Recognition of a helix-turn-helix regulator by a minibinder

A lone tryptophan marked the binding site on the target, a helix-turn-helix transcriptional regulator from Rossellomorea. Beside it lay a short loop, several aspartates and a stretch of surface rich in lysine and arginine.

Target sequence: MALKRELSSLDNQANFRKTLGKHLRYKREELNLSQEKFAWDAGLDDKNFGKIERGVKGPSIRTLYKLRHTHNLSIDQLLDDVKAELEQEGDD

Starting binder, 89 residues: LRALIRRLKAERERIDRELAAMPKDPGEEDDGVDDDDFEEYARELMASAPPGAEGRRRARRRIRRQRRILLLFERHYQLTVRIEALEAL

A model of the two together, with the target as the first chain:
């Protein structure tokens, strides 16, 4: 039973959620949309999406599916941006 | 085709109004729960309910409200997808 050391840390999971929420916020701000409009246009509860943006919880795959279709969110680019930021934080 | 699109958009607007008018017990805040969280949310809400029948009734009303909210957001999404598909024809 081997666990990837970098991915199993509780600190890494919380840091991942916060970084992911930040980049979702960047996408929303790029579209010049409020949290409420961004969520409601995608058929999402804006209270739940607010938690996701703050990193309190992670988005479900269903949530990402809806955001991809409604806001043309590239999941690959989102994850690449998150990875790049997490790697920079680990340098110092 | 345009008449169907208008009917679907009207249904989506009715959903928005129902969500805005959703009743809740005094002092309760919206919980911000999604489909993946719902079973655990319901279990935890019942487990933390004050002892007695009134506490359980309040918890059950809150669970039913949240389930309705989730169903409405899902219907809203399905309408949006269908409207977009029809508009692309």
């Amino acid at each position: 039973m081997a666990l990837k050391r970098e991915l199993s840390s509780l600190d890494n999971q919380a840091n991942f959620r916060k970084t992911l929420g930040k980049h979702l916020r960047y996408k929303r701000e790029e579209l010049n949309l409020s949290q409420e409009k961004f969520a409601w246009d995608a058929g999402l509860d804006d209270k739940n999406f607010g938690k996701i943006e703050r990193g309190v919880k992670g988005p479900s795959i269903r949530t990402l599916y809806k955001l991809r279709h409604t806001h043309n969110l590239s999941i690959d680019q989102l994850l690449d941006d998150v990875k790049a930021e997490l790697e920079q934080e680990g340098d110092d | 085709l345009r008449a169907l699109i208008r009917r679907l958009k009207a249904e989506r607007e009715r959903i928005d109004r129902e969500l805005a008018a959703m009743p809740k017990d005094p002092g309760e805040e919206d919980d911000g729960v999604d489909d993946d969280d719902f079973e655990e949310y319901a279990r935890e809400l019942m487990a933390s309910a004050p002892p007695g029948a009134e506490g359980r009734r309040r918890a059950r009303r809150r669970i039913r409200r949240q389930r309705r909210i989730l169903l409405l957001f899902e219907r809203h999404y399905q309408l949006t997808v269908r409207i977009e598909a029809l508009e692309a024809l």

Nothing was measured in a laboratory: all structures were predicted, and each outcome was judged from the computed interface.

In the starting model, D16 and L19 of the binder's first helix rested against the target's tryptophan, W40. An acidic binder loop ran past target K47, K51 and K57, while the third helix presented F73, E74 and Y77. Each round made substitutions in the current lead, initially this design.

1. With F73S, the binder was predicted to hold the target less strongly. The phenylalanine, on the third helix, had lain across target W40, G43, L44 and D45. Serine was probably too small and polar to cover that patch, and the variant could not be placed reliably on the target.

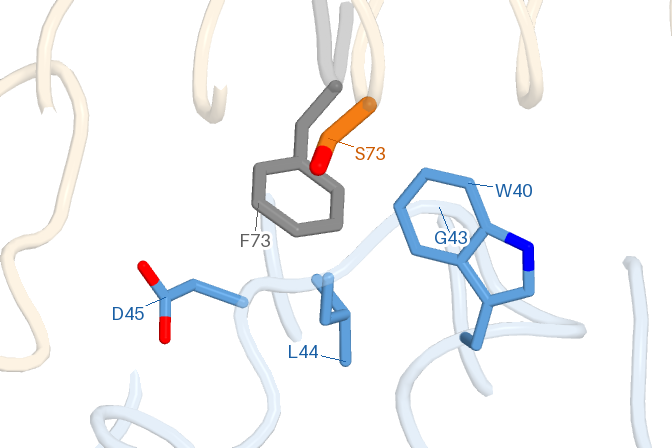
F73S beside target W40, G43, L44 and D45, with the old side chain gray, the new one orange and target residues blue. The close-ups each come from a single predicted structure, whose polar contacts are dashed; only those that persist from model to model count as bonds in the text.

2. As a variant of the current lead, V33N+Q78K was a far weaker predicted binder, with no dependable bound arrangement. Loop residue V33 had only grazed target D45 and N48, and Q78, on the third helix, had scarcely reached target R62. Such faint contacts did not explain the loss, and neither substitution could be singled out.

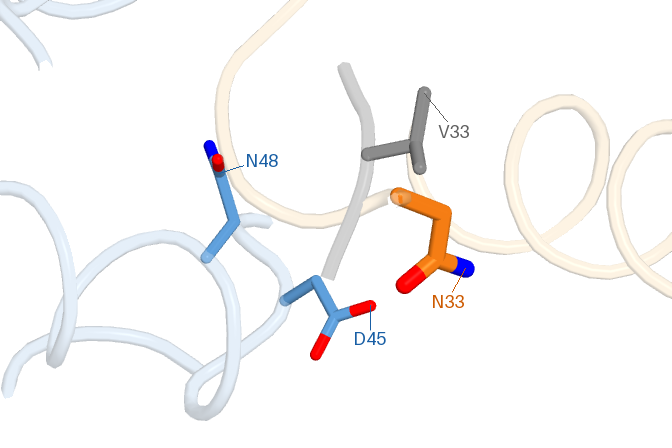
V33N, overlaid on the earlier pose, near target D45 and N48.

3. Benchmarked against the current lead, Y77K ranked far lower for predicted binding. The tyrosine had leaned against target Y65 and K66. Lysine removed the ring and brought positive charge toward a basic surface, either of which could explain why the binder's placement became uncertain.

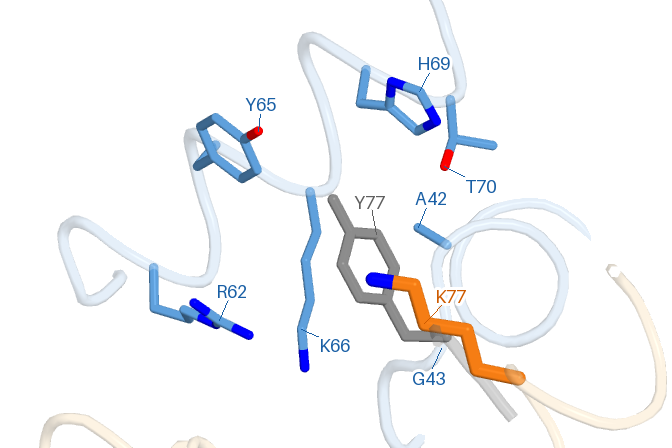
Y77K among target R62, Y65, K66, H69 and T70.

4. Edited by G32A+Y77I, the binder was expected to bind far less strongly, and its position was unresolved. Loop residue G32 had made a backbone hydrogen bond to target K51. Alanine may have strained the loop, or branched isoleucine may have been a poor substitute for the flat ring against target Y65 and K66.

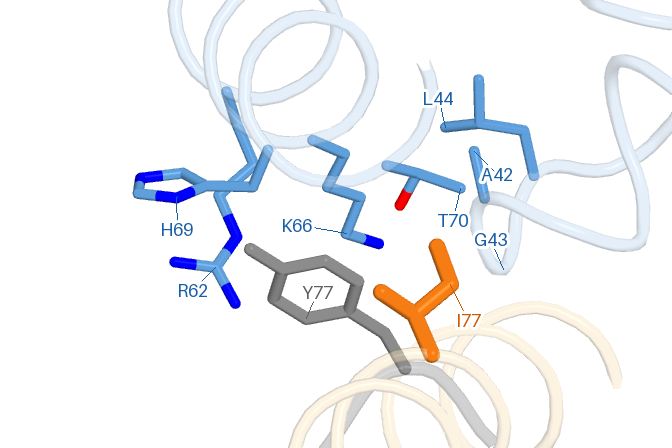
Y77I, overlaid on the earlier pose, near target R62, K66, H69 and T70.

5. D34N+Y77S was a far weaker binder than the current lead in the prediction, again without a trustworthy pose. Asparagine removed the charge that had paired with target K57, and serine removed the ring beside target Y65 and K66. Their effects could not be separated, although the result fitted a need for tyrosine at binder position 77.

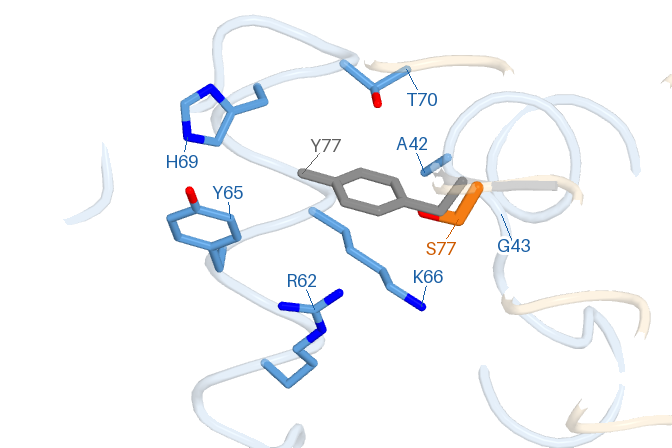
Y77S, overlaid on the earlier pose, near target Y65, K66, H69 and T70.

6. Set against the current lead, E74A ranked far lower for computed binding. The glutamate had formed salt bridges from the third helix to target R62 and K66. Alanine could form neither, and the loss of a well-defined complex suggested that this charge pairing anchored the helix.

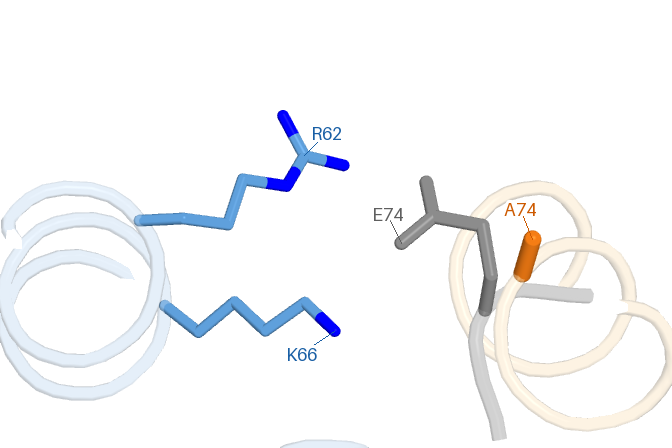
E74A, overlaid on the earlier pose, beside target R62 and K66.

7. With H76R, the binder was predicted to bind far more strongly. Histidine at this third-helix position had only brushed target W40 and G43. Arginine lay against W40 and hydrogen-bonded to its backbone, probably because its longer chain could follow the ring while delivering a donor to the carbonyl. This variant became the current lead.

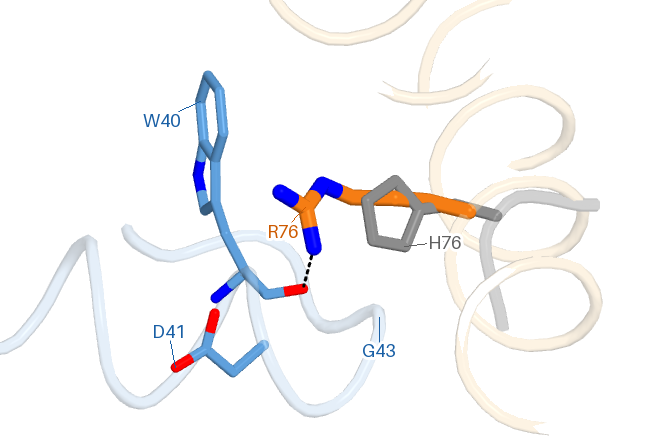
H76R beside target W40, D41 and G43.

8. As a variant of the new lead, V81R was about equally effective in predicted binding. Valine, late in the third helix, had sat against target H69, whereas arginine only skimmed H69 and T70. The position appeared tolerant, but the substitution was not kept.

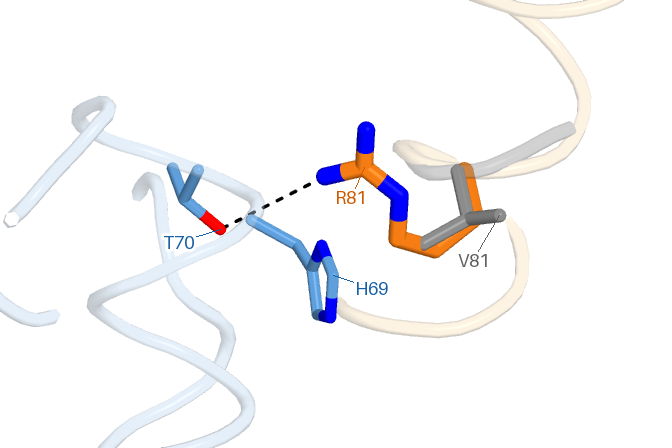
V81R beside target H69 and T70.

9. Compared with the current lead, F73R ranked far lower for modelled binding. Arginine kept contact with target G43 and formed a salt bridge to D45, but left W40 and L44. Binder D34 shifted from target K57 toward L44, D45 and N48, while binder G32 and V81 lost their contacts with target K51 and H69, respectively. The new ion pair apparently could not repay the lost nonpolar packing and these wider changes.

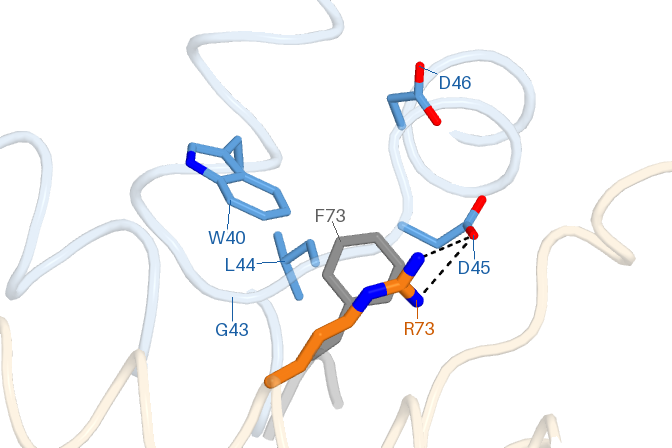
F73R with target W40, G43, L44, D45 and D46.

10. Carrying G32Y, the binder was expected to bind far less strongly. Tyrosine touched target N48, K51 and K57, but the backbone hydrogen bond to K51 disappeared. Glycine permits backbone shapes that other residues resist, and that freedom may have mattered more than added surface.

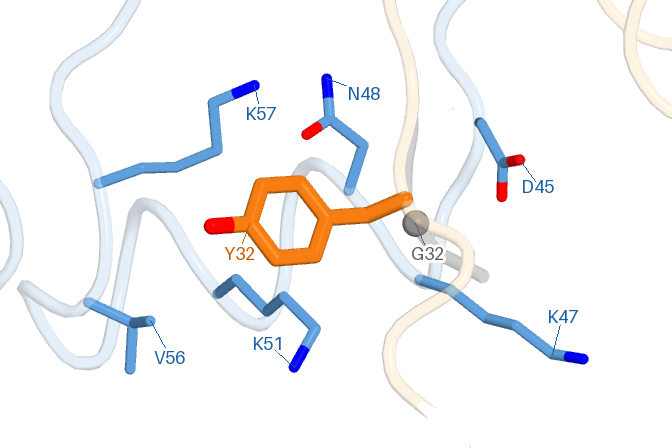
G32Y near target N48, K51 and K57.

11. G32D was a far weaker predicted binder than the current lead. Aspartate met target K51 in a salt bridge, which replaced the backbone hydrogen bond. Even a complementary charge thus seemed unable to make up for the close main-chain approach that glycine allowed.

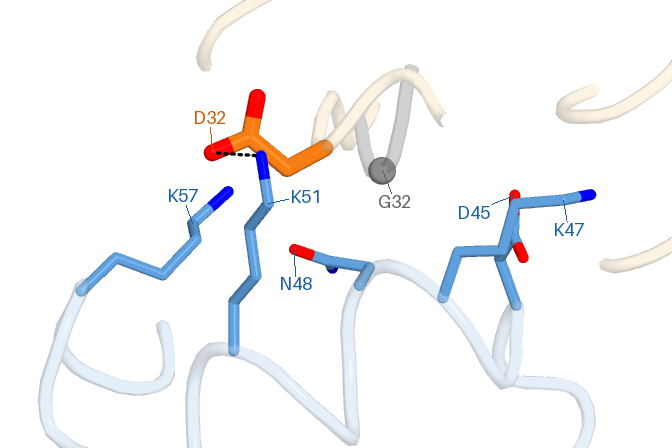
G32D near target K47, N48 and K51.

12. Benchmarked against the current lead, D30Q ranked about equally for predicted binding and was not carried forward. The loop aspartate had rested against target K47, which glutamine hardly reached. Neither that contact nor the charge seemed essential in this design.

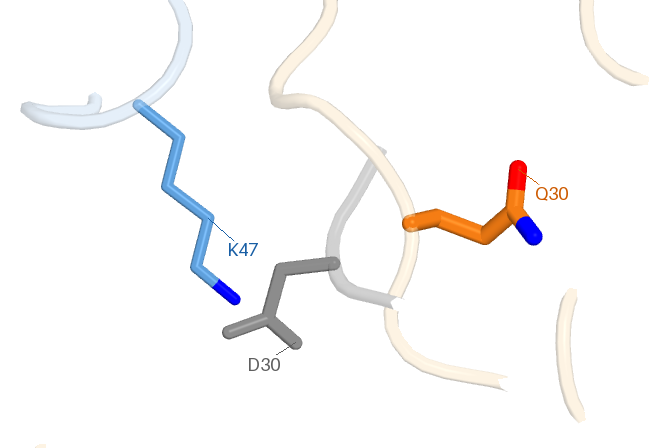
D30Q beside target K47.

13. With L19E, the binder was computed to bind far less strongly, and no reliable complex emerged. Leucine had given target W40 a nonpolar partner on the first helix. A carboxylate is costly to withdraw from water and probably suited the indole ring poorly.

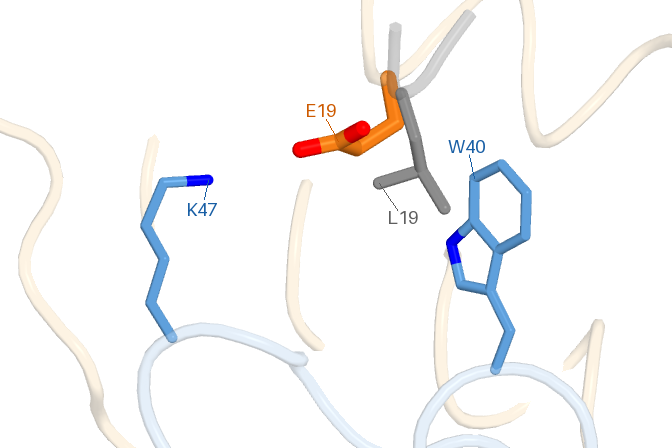
L19E near target W40 and K47.

14. As a variant of the current lead, I69K+F73L was a stronger predicted binder. On the third helix, isoleucine had barely reached target D45, whereas lysine formed salt bridges with D45 and D46. Leucine preserved the packing against target W40, G43 and D45, though not L44. In the loop, binder D30 gained a backbone hydrogen bond to target K51 and a salt bridge to R54, and binder D34 exchanged target K57 for the backbone of D45. Adding charge pairs while keeping nonpolar cover plausibly helped, but neither substitution was tested alone. Both joined H76R in the current lead.

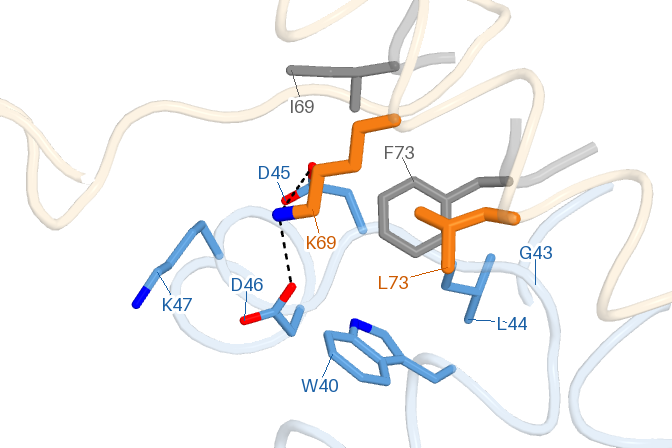
I69K+F73L with target W40, G43, D45 and D46.

15. Against that lead, E29T+D37E ranked lower for predicted binding. Threonine gave up the loop glutamate's faint touch on target K47, while E37, on the second helix, preserved the salt bridge to target K57. Some contacts appeared, including a hydrogen bond from binder R76 to the target D41 backbone. However, binder D16 left target W40, and binder D34 lost contacts with target D45 and N48. The cost may therefore have been indirect, and could not be assigned to either substitution.

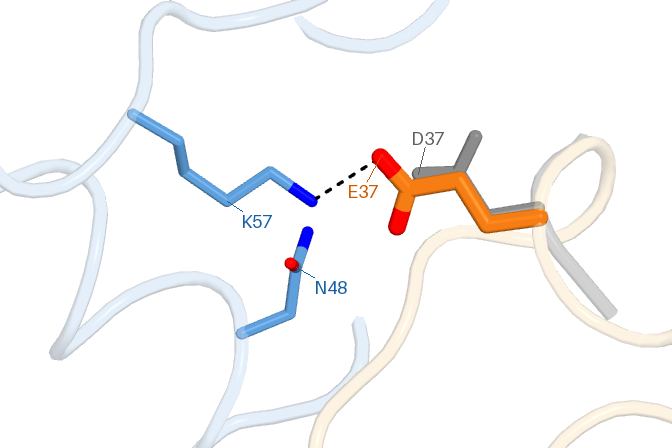
D37E near target N48 and K57.

16. Edited by D31L+D34S, the binder was expected to bind less strongly. Position 31 stayed marginal, grazing target K51 instead of K47. Serine lost the aspartate's hydrogen bonds to target N48 and the D45 backbone, and among other shifts, binder D35 lost its salt bridge to target R62. Removing these acids plausibly loosened the loop's polar network, although their separate shares were unknown.

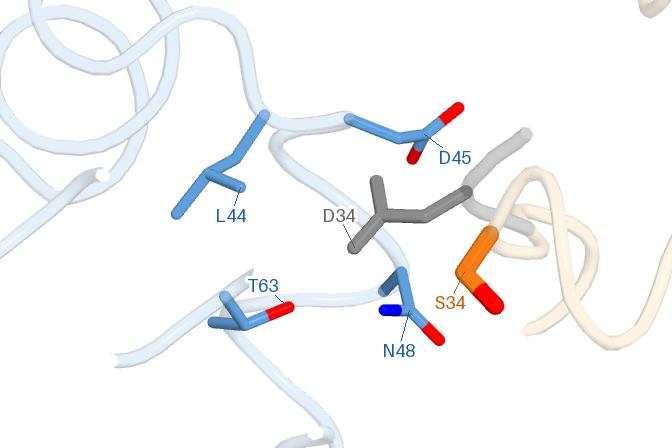
D34S near target L44, D45, N48 and T63.

17. As a variant of the current lead, G32F was a far weaker binder in the model. Phenylalanine settled against target D45, and the backbone hydrogen bond to K51 was lost. Binder D30 also released target R54, and binder D34 lost contacts with target D45 and N48. New contacts from binder L73 and Y77 apparently did not offset the disturbed loop.

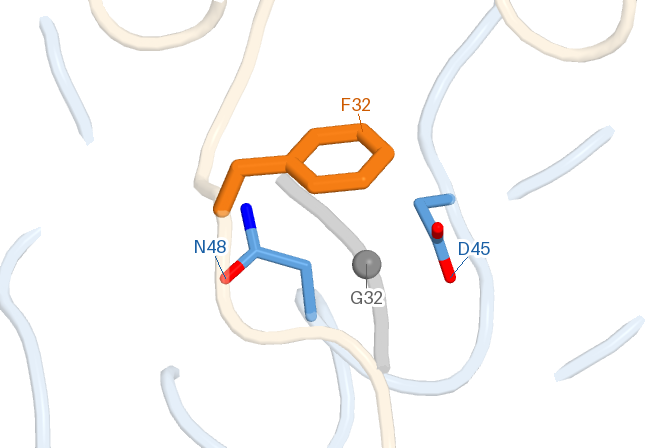
G32F near target D45 and N48, with the earlier binder overlaid on the new pose.

The best design overall came from round 14 and carried I69K+F73L+H76R. It ranked far above the start for predicted binding, with a confidently modelled interface.

Final binder: LRALIRRLKAERERIDRELAAMPKDPGEEDDGVDDDDFEEYARELMASAPPGAEGRRRARRRIRRQRRKLLLLERRYQLTVRIEALEAL

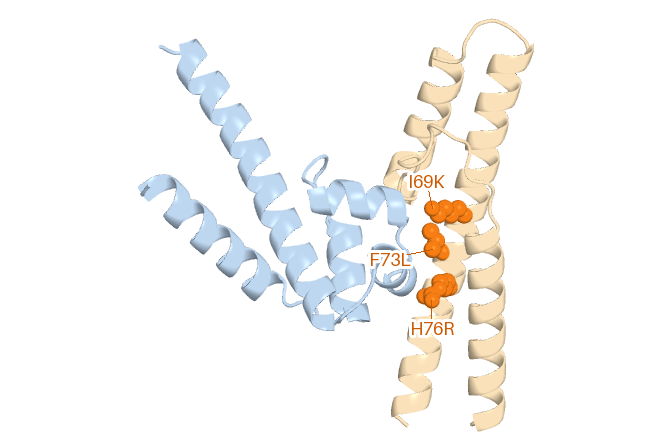
The whole final complex, with the target pale blue, the binder pale orange and the side chains of I69K+F73L+H76R as orange spheres.

The predictions favored a binder that surrounded target W40 with nonpolar side chains at positions 19 and 73 and an arginine at 76, the only substitution shown to help by itself. On the same helix as that arginine, they favored glutamate at 74 for target R62 and K66, and tyrosine at 77 against target K66 and its neighbors. Lysine at 69, facing target D45 and D46, was favored in combination with leucine at 73.

In the binder's loop, the preference was for glycine at 32, bonding through its backbone to target K51, and probably aspartate at 34. Binder positions 30 and 81 each tolerated the one substitution tried. The changes to avoid were polar or charged residues at 19 or 73, loss of the acid at 74 or the ring at 77, and a side chain at 32, even one that made new contacts.